A phenylalanine on a loop of the target, a phosphoesterase from Bacteroidota, is the landmark of this site. Light-chain side chains of an antibody Fv gather around it, while the heavy chain covers a nearby tyrosine.

Target sequence: MKRIGLLSDTHAYWDERYIKYFSECDEIWHAGDIGSMEIVDKFQSFKPFRAVYGNIDGQDIRAIYSKHLRFTVEGADIWMTHIGGYPGKYDREVIPEIYRNPPDLFISGHSHILKVLYDKTLKLLHINPGAAGKYGFHKKRTLVRFTIDNKMFKDLEVIELGEK

Starting Fv: VH: EVQLVQSGAEVKKPGSSVKVSCKASGYTSTRYTVSWVRQAPGQGLEWMGEIFPFYDVAYYAQKFQGRVTITADESTSTAYMELSSLRSEDTAVYYCARRAFDDDNWEEYWGQGTLVTVSS VL: NFMLTQPHSVSESPGKTVTISCTRSSGSIDDLYVQWYQQRPGSAPTTVIYRNSNRASGVPDRFSGSIDSSSNSASLTISGLKTEDEADYYCQSADEFTQGIVFGGGTKLTVL

The two are predicted to dock like this:
Amino acid sequence: MKRIGLLSDTHAYWDERYIKYFSECDEIWHAGDIGSMEIVDKFQSFKPFRAVYGNIDGQDIRAIYSKHLRFTVEGADIWMTHIGGYPGKYDREVIPEIYRNPPDLFISGHSHILKVLYDKTLKLLHINPGAAGKYGFHKKRTLVRFTIDNKMFKDLEVIELGEK
Amino acid sequence: EVQLVQSGAEVKKPGSSVKVSCKASGYTSTRYTVSWVRQAPGQGLEWMGEIFPFYDVAYYAQKFQGRVTITADESTSTAYMELSSLRSEDTAVYYCARRAFDDDNWEEYWGQGTLVTVSS
Amino acid sequence: NFMLTQPHSVSESPGKTVTISCTRSSGSIDDLYVQWYQQRPGSAPTTVIYRNSNRASGVPDRFSGSIDSSSNSASLTISGLKTEDEADYYCQSADEFTQGIVFGGGTKLTVL
Repeated sequence: MKRIGLLSDTHAYWDERYIKYFSECDEIWHAGDIGSMEIVDKFQSFKPFRAVYGNIDGQDIRAIYSKHLRFTVEGADIWMTHIGGYPGKYDREVIPEIYRNPPDLFISGHSHILKVLYDKTLKLLHINPGAAGKYGFHKKRTLVRFTIDNKMFKDLEVIELGEK
Repeated sequence: EVQLVQSGAEVKKPGSSVKVSCKASGYTSTRYTVSWVRQAPGQGLEWMGEIFPFYDVAYYAQKFQGRVTITADESTSTAYMELSSLRSEDTAVYYCARRAFDDDNWEEYWGQGTLVTVSS
Repeated sequence: NFMLTQPHSVSESPGKTVTISCTRSSGSIDDLYVQWYQQRPGSAPTTVIYRNSNRASGVPDRFSGSIDSSSNSASLTISGLKTEDEADYYCQSADEFTQGIVFGGGTKLTVL
């Protein structure tokens, strides 16, 4: 089994509570708009780190990370991308592939709004962890933790860091 | 005190382009956004896009995608908005607005506005 | 992809109270902060309320902002109206897909 710490939209803001709440996680996943290499370096020195770039990320981050990341953990097929939309309103760049070859878990960010939705047609779980950083119009800052065990997603927890 | 001073009024022909400048003076944060907002005569406010000068990354409203380019020059503390393929409907006052990135106190500053008139 | 709908105009007498509504057509008013701007004729807009209910620096305490989740709307309330309050008022929020800025259509306040 694998314990996952998931966040998005840090926008160059570092919060020591990221380390605190992810201390029991095996891997850290970042759904884009990281904002600086300082954030990348801090997560990489902490635990195994997977990320995609977002629309505000500069060339230093884009040289390291891809726009789309498709990978397998504990038998689950994971697709993470920053601008992905959600069930019923997938982004137009995502639509051809997500319908042809749906993942088990589709992760996006960008909206800064926490969502956990199940797509009954594609039989996939969608997670947007909301925004962990302070920039933007979102009311709440959030992190997500969950466990992947034998292709199953369990123990999903939303951590509210407070209002900004 | 932070002040945003925009370039002067312009009269343009249909099909041409306009580039409006917005220069900040006074002490400001190094992390900020600059938004561009226009207002046609007798009409409401319309957001066109914004730039994060520190990241050199701009967003655009869908309506203006492909016609607007927003840039910044950190060395002169100046942001620019260029609108191409001008039409009479683009006659408006164009504002820049600046807000600090880490903004507990919501320090927001607006330029004085730049009238762009598009007429044949 | 959504609209913020405001009344076109409101009017009220000096000393009275006026409320200007701002209704969000899709997405939740509770997810993304609402700001309010005042614009006097010939001037740039200025912030009066940020993050739903906080007054900007220098704004009198007779200005207040609120959220009504059941009607998916925000409101600007101005009590003790003064003739200097006569202006256009705009609400503003963000698109949940893009974080892009959206303004309401604006409300002309007349103080008679």

These target residues are Phe137 and Tyr135, with every chain numbered sequentially rather than by an antibody scheme. All structures and binding outcomes here come from computation, and none from experiment. Each mutant is compared with the parent, the best design up to that point.

## Isoleucine at light-chain 97

If isoleucine is put in place of light-chain Phe97, the target is predicted to find the Fv a looser partner. The phenylalanine, in CDR-L3, rests against target Tyr86 and Lys89, and its backbone hydrogen-bonds to target His110. Isoleucine only grazes these residues, probably because a short, branched side chain cannot cover the same surface. Phenylalanine stays.

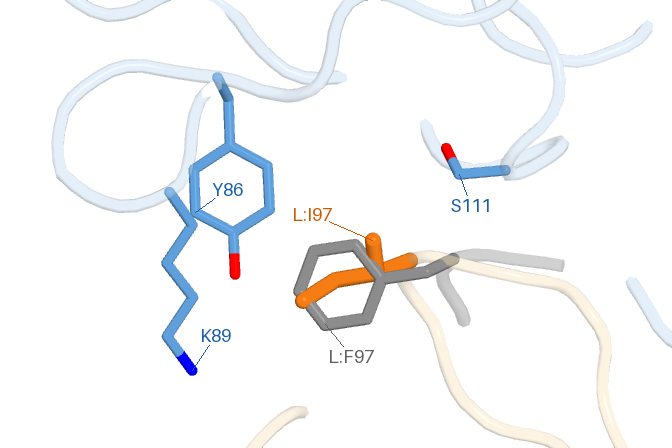
Isoleucine (orange) in place of light-chain Phe97 (gray), with target Tyr86, Lys89 and Ser111 (blue). Throughout, dashed lines are the polar contacts of just the one model drawn; the text follows the consensus of the predictions, so the two can differ.

## Aspartate at light-chain 97

Should aspartate stand in place of light-chain Phe97, recognition is expected to continue much as before. The ring's packing gives way to a salt bridge with target Lys89, and nearby gains include another between light-chain Glu96 and target Lys115. Charge pairing apparently compensates for the ring, but with no clear advantage the parent is kept.

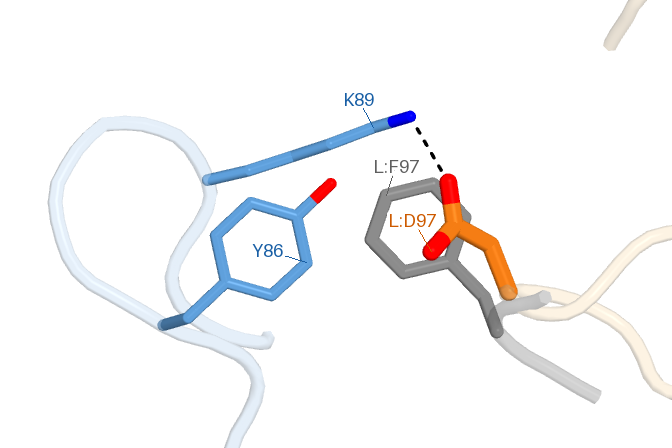
Aspartate in place of light-chain Phe97, with target Tyr86 and Lys89.

## Alanine at heavy-chain 57

The prediction is that alanine in place of heavy-chain Val57 leaves binding about the same. Either side chain reaches target Ile56 from CDR-H2, which suggests that valine's extra methyl groups add little. The replacement is not carried forward.

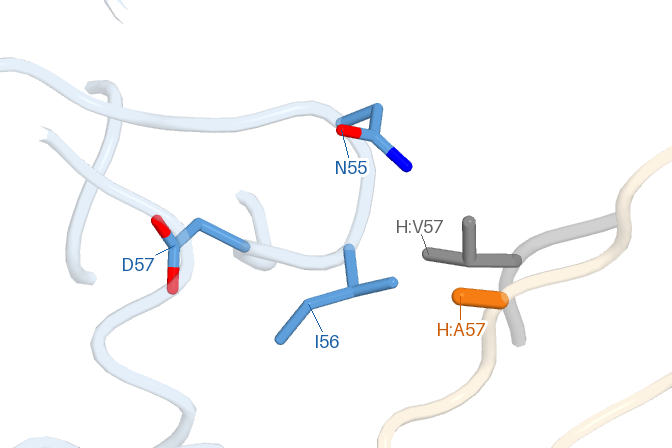
Alanine in place of heavy-chain Val57, with target Asn55, Ile56 and Asp57.

## Aspartate at light-chain 52

Carrying aspartate in place of light-chain Asn52, the Fv is predicted to attach more firmly. The asparagine, in CDR-L2, has no lasting contact with the target, whereas aspartate forms a salt bridge with target Lys139. The backbone of light-chain Ile29 also gains a hydrogen bond to that lysine, and heavy-chain Tyr55 picks up target Asp57 and Gly58. Asparagine and aspartate are close in size, so the new charge is the likely cause. This mutant becomes the parent.

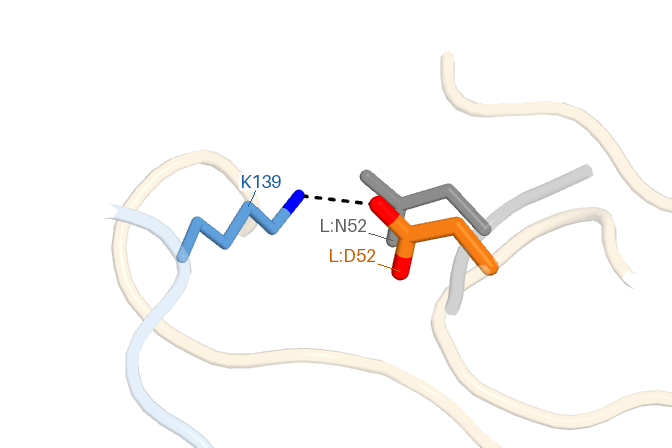
Aspartate in place of light-chain Asn52, with target Lys139.

## Glycine at light-chain 97

If glycine is used in place of light-chain Phe97, the modelled partnership loosens. Packing against target Tyr86 and Lys89 disappears, leaving only a faint touch on target His110, and CDR-H2 loses contacts too. Unlike aspartate, glycine offers nothing in exchange for the ring, and it may make the loop more flexible. The parent stands.

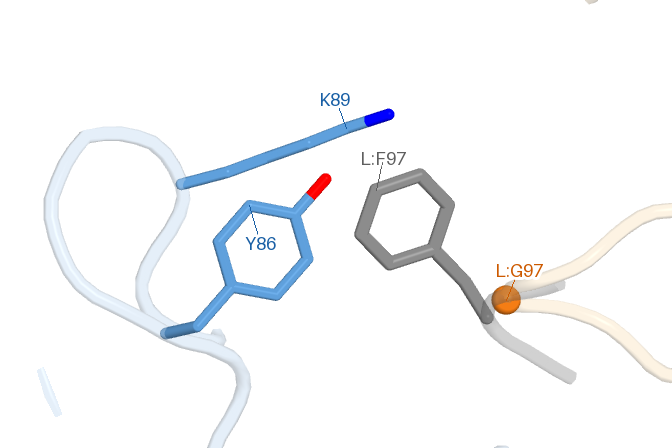
Glycine in place of light-chain Phe97, with target Tyr86 and Lys89.

## Glycine at light-chain 51

Should glycine go in place of light-chain Arg51, predicted recognition deteriorates. This CDR-L2 arginine lies close to target Lys164, so removing it might seem to relieve repulsion. Yet glycine makes no stable contact, and light-chain Tyr33 loses its packing against that lysine. The arginine may help position its neighbours, and it is retained.

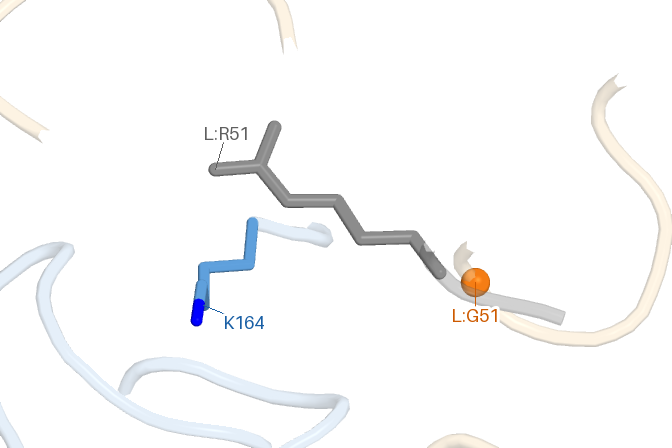
Glycine in place of light-chain Arg51, with target Lys164.

## Leucine at light-chain 96

The expectation is that leucine in place of light-chain Glu96 weakens binding greatly. In the parent, this CDR-L3 glutamate only brushes target Tyr86, Ser111 and Ile113. Leucine settles against that isoleucine, but light-chain Phe97 loses its backbone hydrogen bond to target His110. A shifted loop is plausible, though the contacts hardly explain so large a penalty. Glutamate stays.

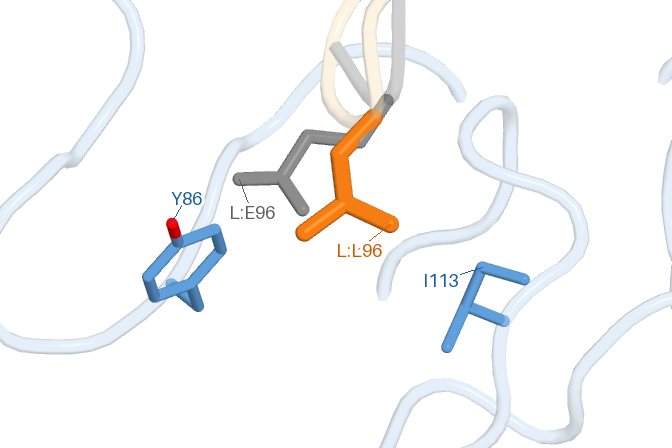
Leucine in place of light-chain Glu96, with target Tyr86 and Ile113.

## Leucine at light-chain 52

With leucine in place of light-chain Asp52, the Fv is computed to attach less firmly. Leucine lies against target Lys139 but cannot pair with its charge, and the hydrogen bond from the light-chain Ile29 backbone goes as well. This supports the inference that the position needs charge more than mere contact, and aspartate is kept.

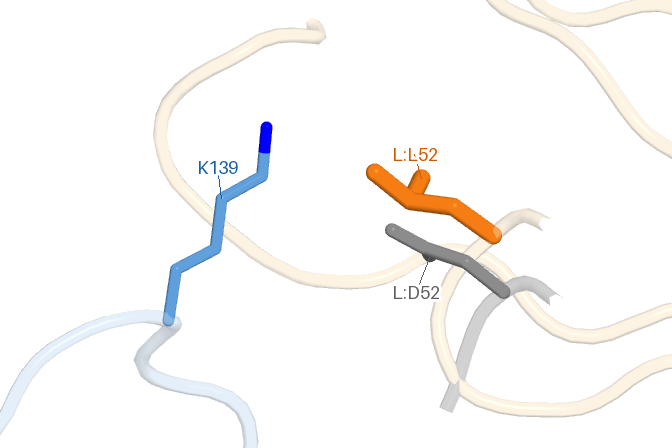
Leucine in place of light-chain Asp52, with target Lys139.

## Serine at heavy-chain 102

If serine is engineered in place of heavy-chain Asp102, the target is expected to find an essentially unchanged partner. Neither residue engages the target steadily from this CDR-H3 position, so the charge seems to matter little. The parent is unchanged.

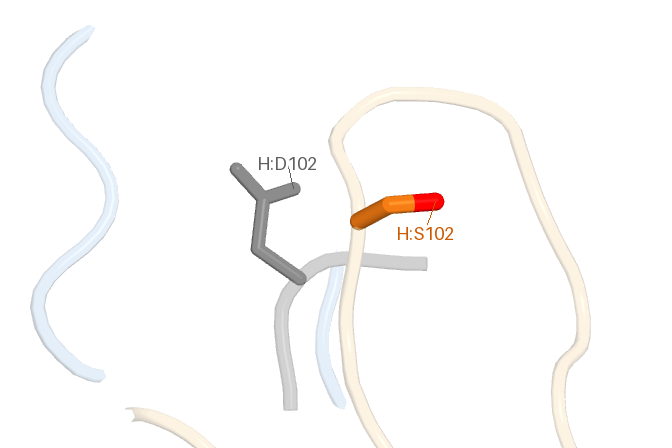
Serine in place of heavy-chain Asp102, with the parent overlaid on the mutant's pose and no target residue near enough to draw.

## Tyrosine at light-chain 98

Should tyrosine sit in place of light-chain Thr98, recognition is predicted to deteriorate. The CDR-L3 threonine just skims target His110, and the much larger ring only skims target Asp91 and His110. Light-chain Gln99 even gains a hydrogen bond to that histidine's backbone, so the contacts leave the decline unexplained. Threonine remains.

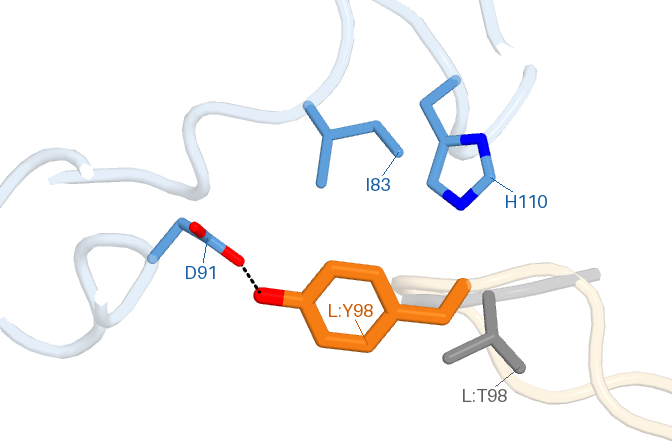
Tyrosine in place of light-chain Thr98, with target Ile83, Asp91 and His110.

## Threonine at light-chain 31

The prediction is that threonine in place of light-chain Asp31 weakens binding. Both residues meet target Ile113 from CDR-L1, while contacts shuffle elsewhere: heavy-chain Tyr55, for example, moves its hydrogen bond from the backbone of target Gly35 to that of target His11. Losing a negative charge near the target's lysines may matter, but the contacts give no clear cause. The mutant is set aside.

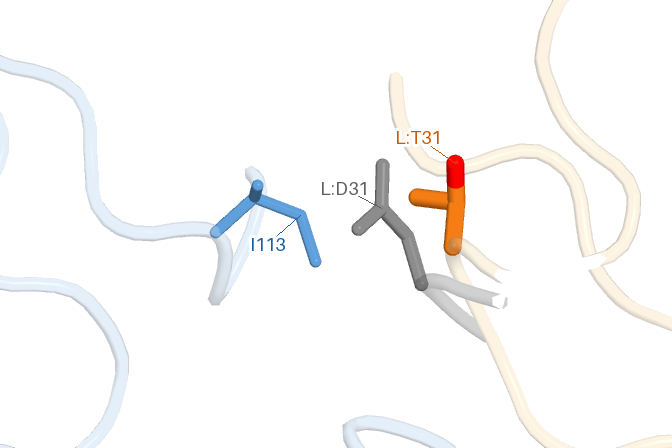
Threonine in place of light-chain Asp31, with target Ile113.

## Phenylalanine at heavy-chain 55

Carrying phenylalanine in place of heavy-chain Tyr55, the Fv is expected to hold the target more firmly. The CDR-H2 tyrosine hydrogen-bonds to the backbone of target Gly35 and lies against target Gly35, Ile56, Asp57 and Gly58. Without the hydroxyl, the ring instead nestles among target His11, Ala12, Gly35 and Ile56, while heavy-chain Phe52 lets go of that isoleucine.

A buried hydroxyl must shed water and satisfy a narrow bonding geometry, so removing it may let the ring find a better seat. This mutant becomes the parent.

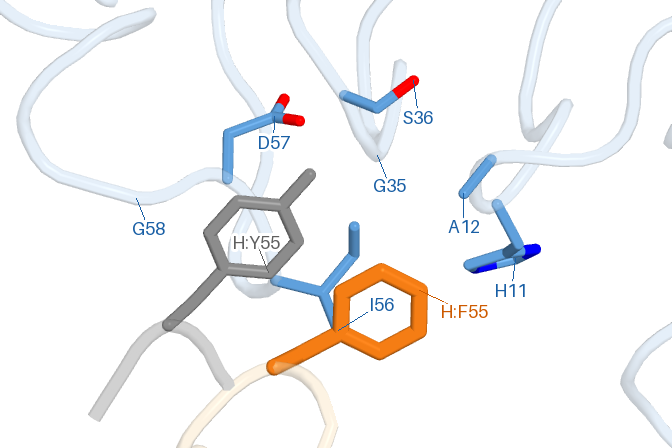
Phenylalanine in place of heavy-chain Tyr55, with target residues including His11, Ala12, Gly35 and Ile56.

## Isoleucine at heavy-chain 52

If isoleucine is introduced in place of heavy-chain Phe52, the target is predicted to find a tighter partner. Both side chains press against target Tyr135 from CDR-H2. Elsewhere, light-chain Tyr33 gains a hydrogen bond to the backbone of target Lys139, and heavy-chain Arg99 loses contact with target Phe137. The smaller hydrophobic residue may allow this target loop to settle more comfortably between the chains. The replacement joins the parent.

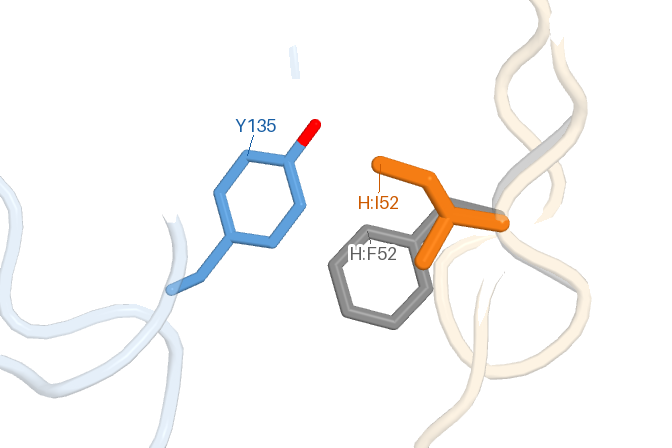
Isoleucine in place of heavy-chain Phe52, with target Tyr135.

## Serine at light-chain 99

Should serine appear in place of light-chain Gln99, modelled recognition continues largely unaltered. In this parent the CDR-L3 glutamine makes only glancing contact with target His110, Ser111 and His112, and serine just brushes the first of these. There seems to be little to lose, and the parent is retained.

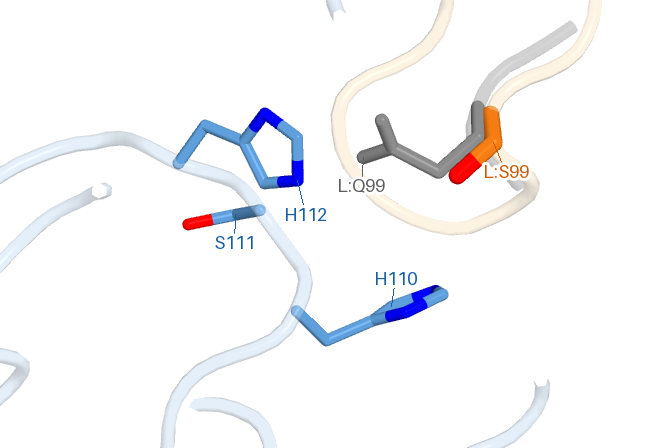
Serine in place of light-chain Gln99, with target His110, Ser111 and His112.

## Tyrosine at heavy-chain 106

The expectation is that tyrosine in place of heavy-chain Trp106 leaves binding roughly unchanged. The CDR-H3 tryptophan leans on target Phe137, which tyrosine scarcely reaches. Heavy-chain Arg99 regains contact with that ring, perhaps making up the difference. Tryptophan stays.

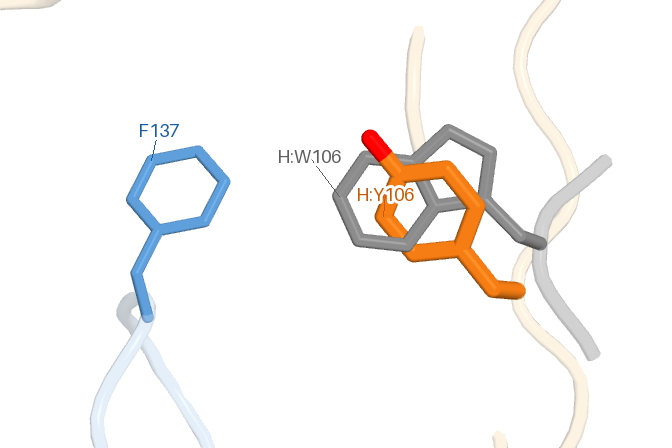
Tyrosine in place of heavy-chain Trp106, with target Phe137.

## What the target wants

The best design combines light-chain Asp52 with heavy-chain Phe55 and Ile52. It is predicted to bind far better than the starting Fv, and its interface is modelled with confidence.

Final Fv: VH: EVQLVQSGAEVKKPGSSVKVSCKASGYTSTRYTVSWVRQAPGQGLEWMGEIIPFFDVAYYAQKFQGRVTITADESTSTAYMELSSLRSEDTAVYYCARRAFDDDNWEEYWGQGTLVTVSS VL: NFMLTQPHSVSESPGKTVTISCTRSSGSIDDLYVQWYQQRPGSAPTTVIYRDSNRASGVPDRFSGSIDSSSNSASLTISGLKTEDEADYYCQSADEFTQGIVFGGGTKLTVL

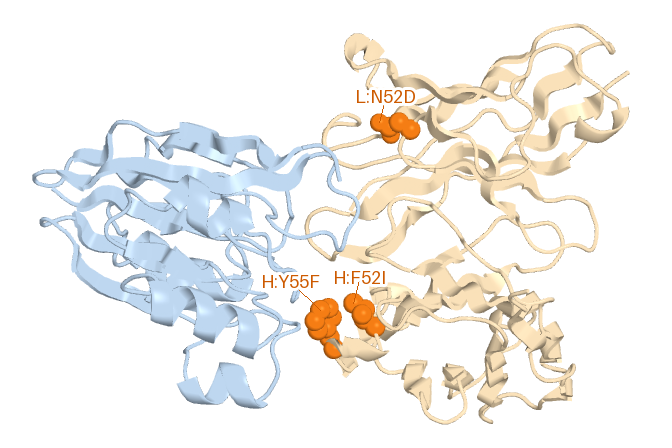
The whole final complex, with the target pale blue, the Fv pale orange and the side chains that differ from the start as orange spheres.

The predictions favor a binder that wraps the target loop from Tyr135 to Lys139. Target Phe137 is surrounded by light-chain Leu32, Gln35, Ala94 and Ile101 and heavy-chain Trp106, and its backbone pairs with that of light-chain Tyr33. Target Tyr135 hydrogen-bonds to heavy-chain Glu50 and rests against heavy-chain Phe101 and position 52, where isoleucine is preferred to phenylalanine. Target Lys139 is best met by a negative charge at light-chain 52.

On the flanks, the models favor a ring without a hydroxyl at heavy-chain 55. At light-chain 97 they accept either a ring covering target Tyr86 and Lys89 or an acid pairing with that lysine. Heavy-chain 57, 102 and 106 and light-chain 99 tolerate the smaller residues tried.

The predictions argue against isoleucine or glycine at light-chain 97, glycine at light-chain 51 and tyrosine at light-chain 98. They also disfavor the neutral replacements tried for light-chain Asp31, Asp52 and above all Glu96, whose sparse contacts understate how much its exchange for leucine is expected to cost.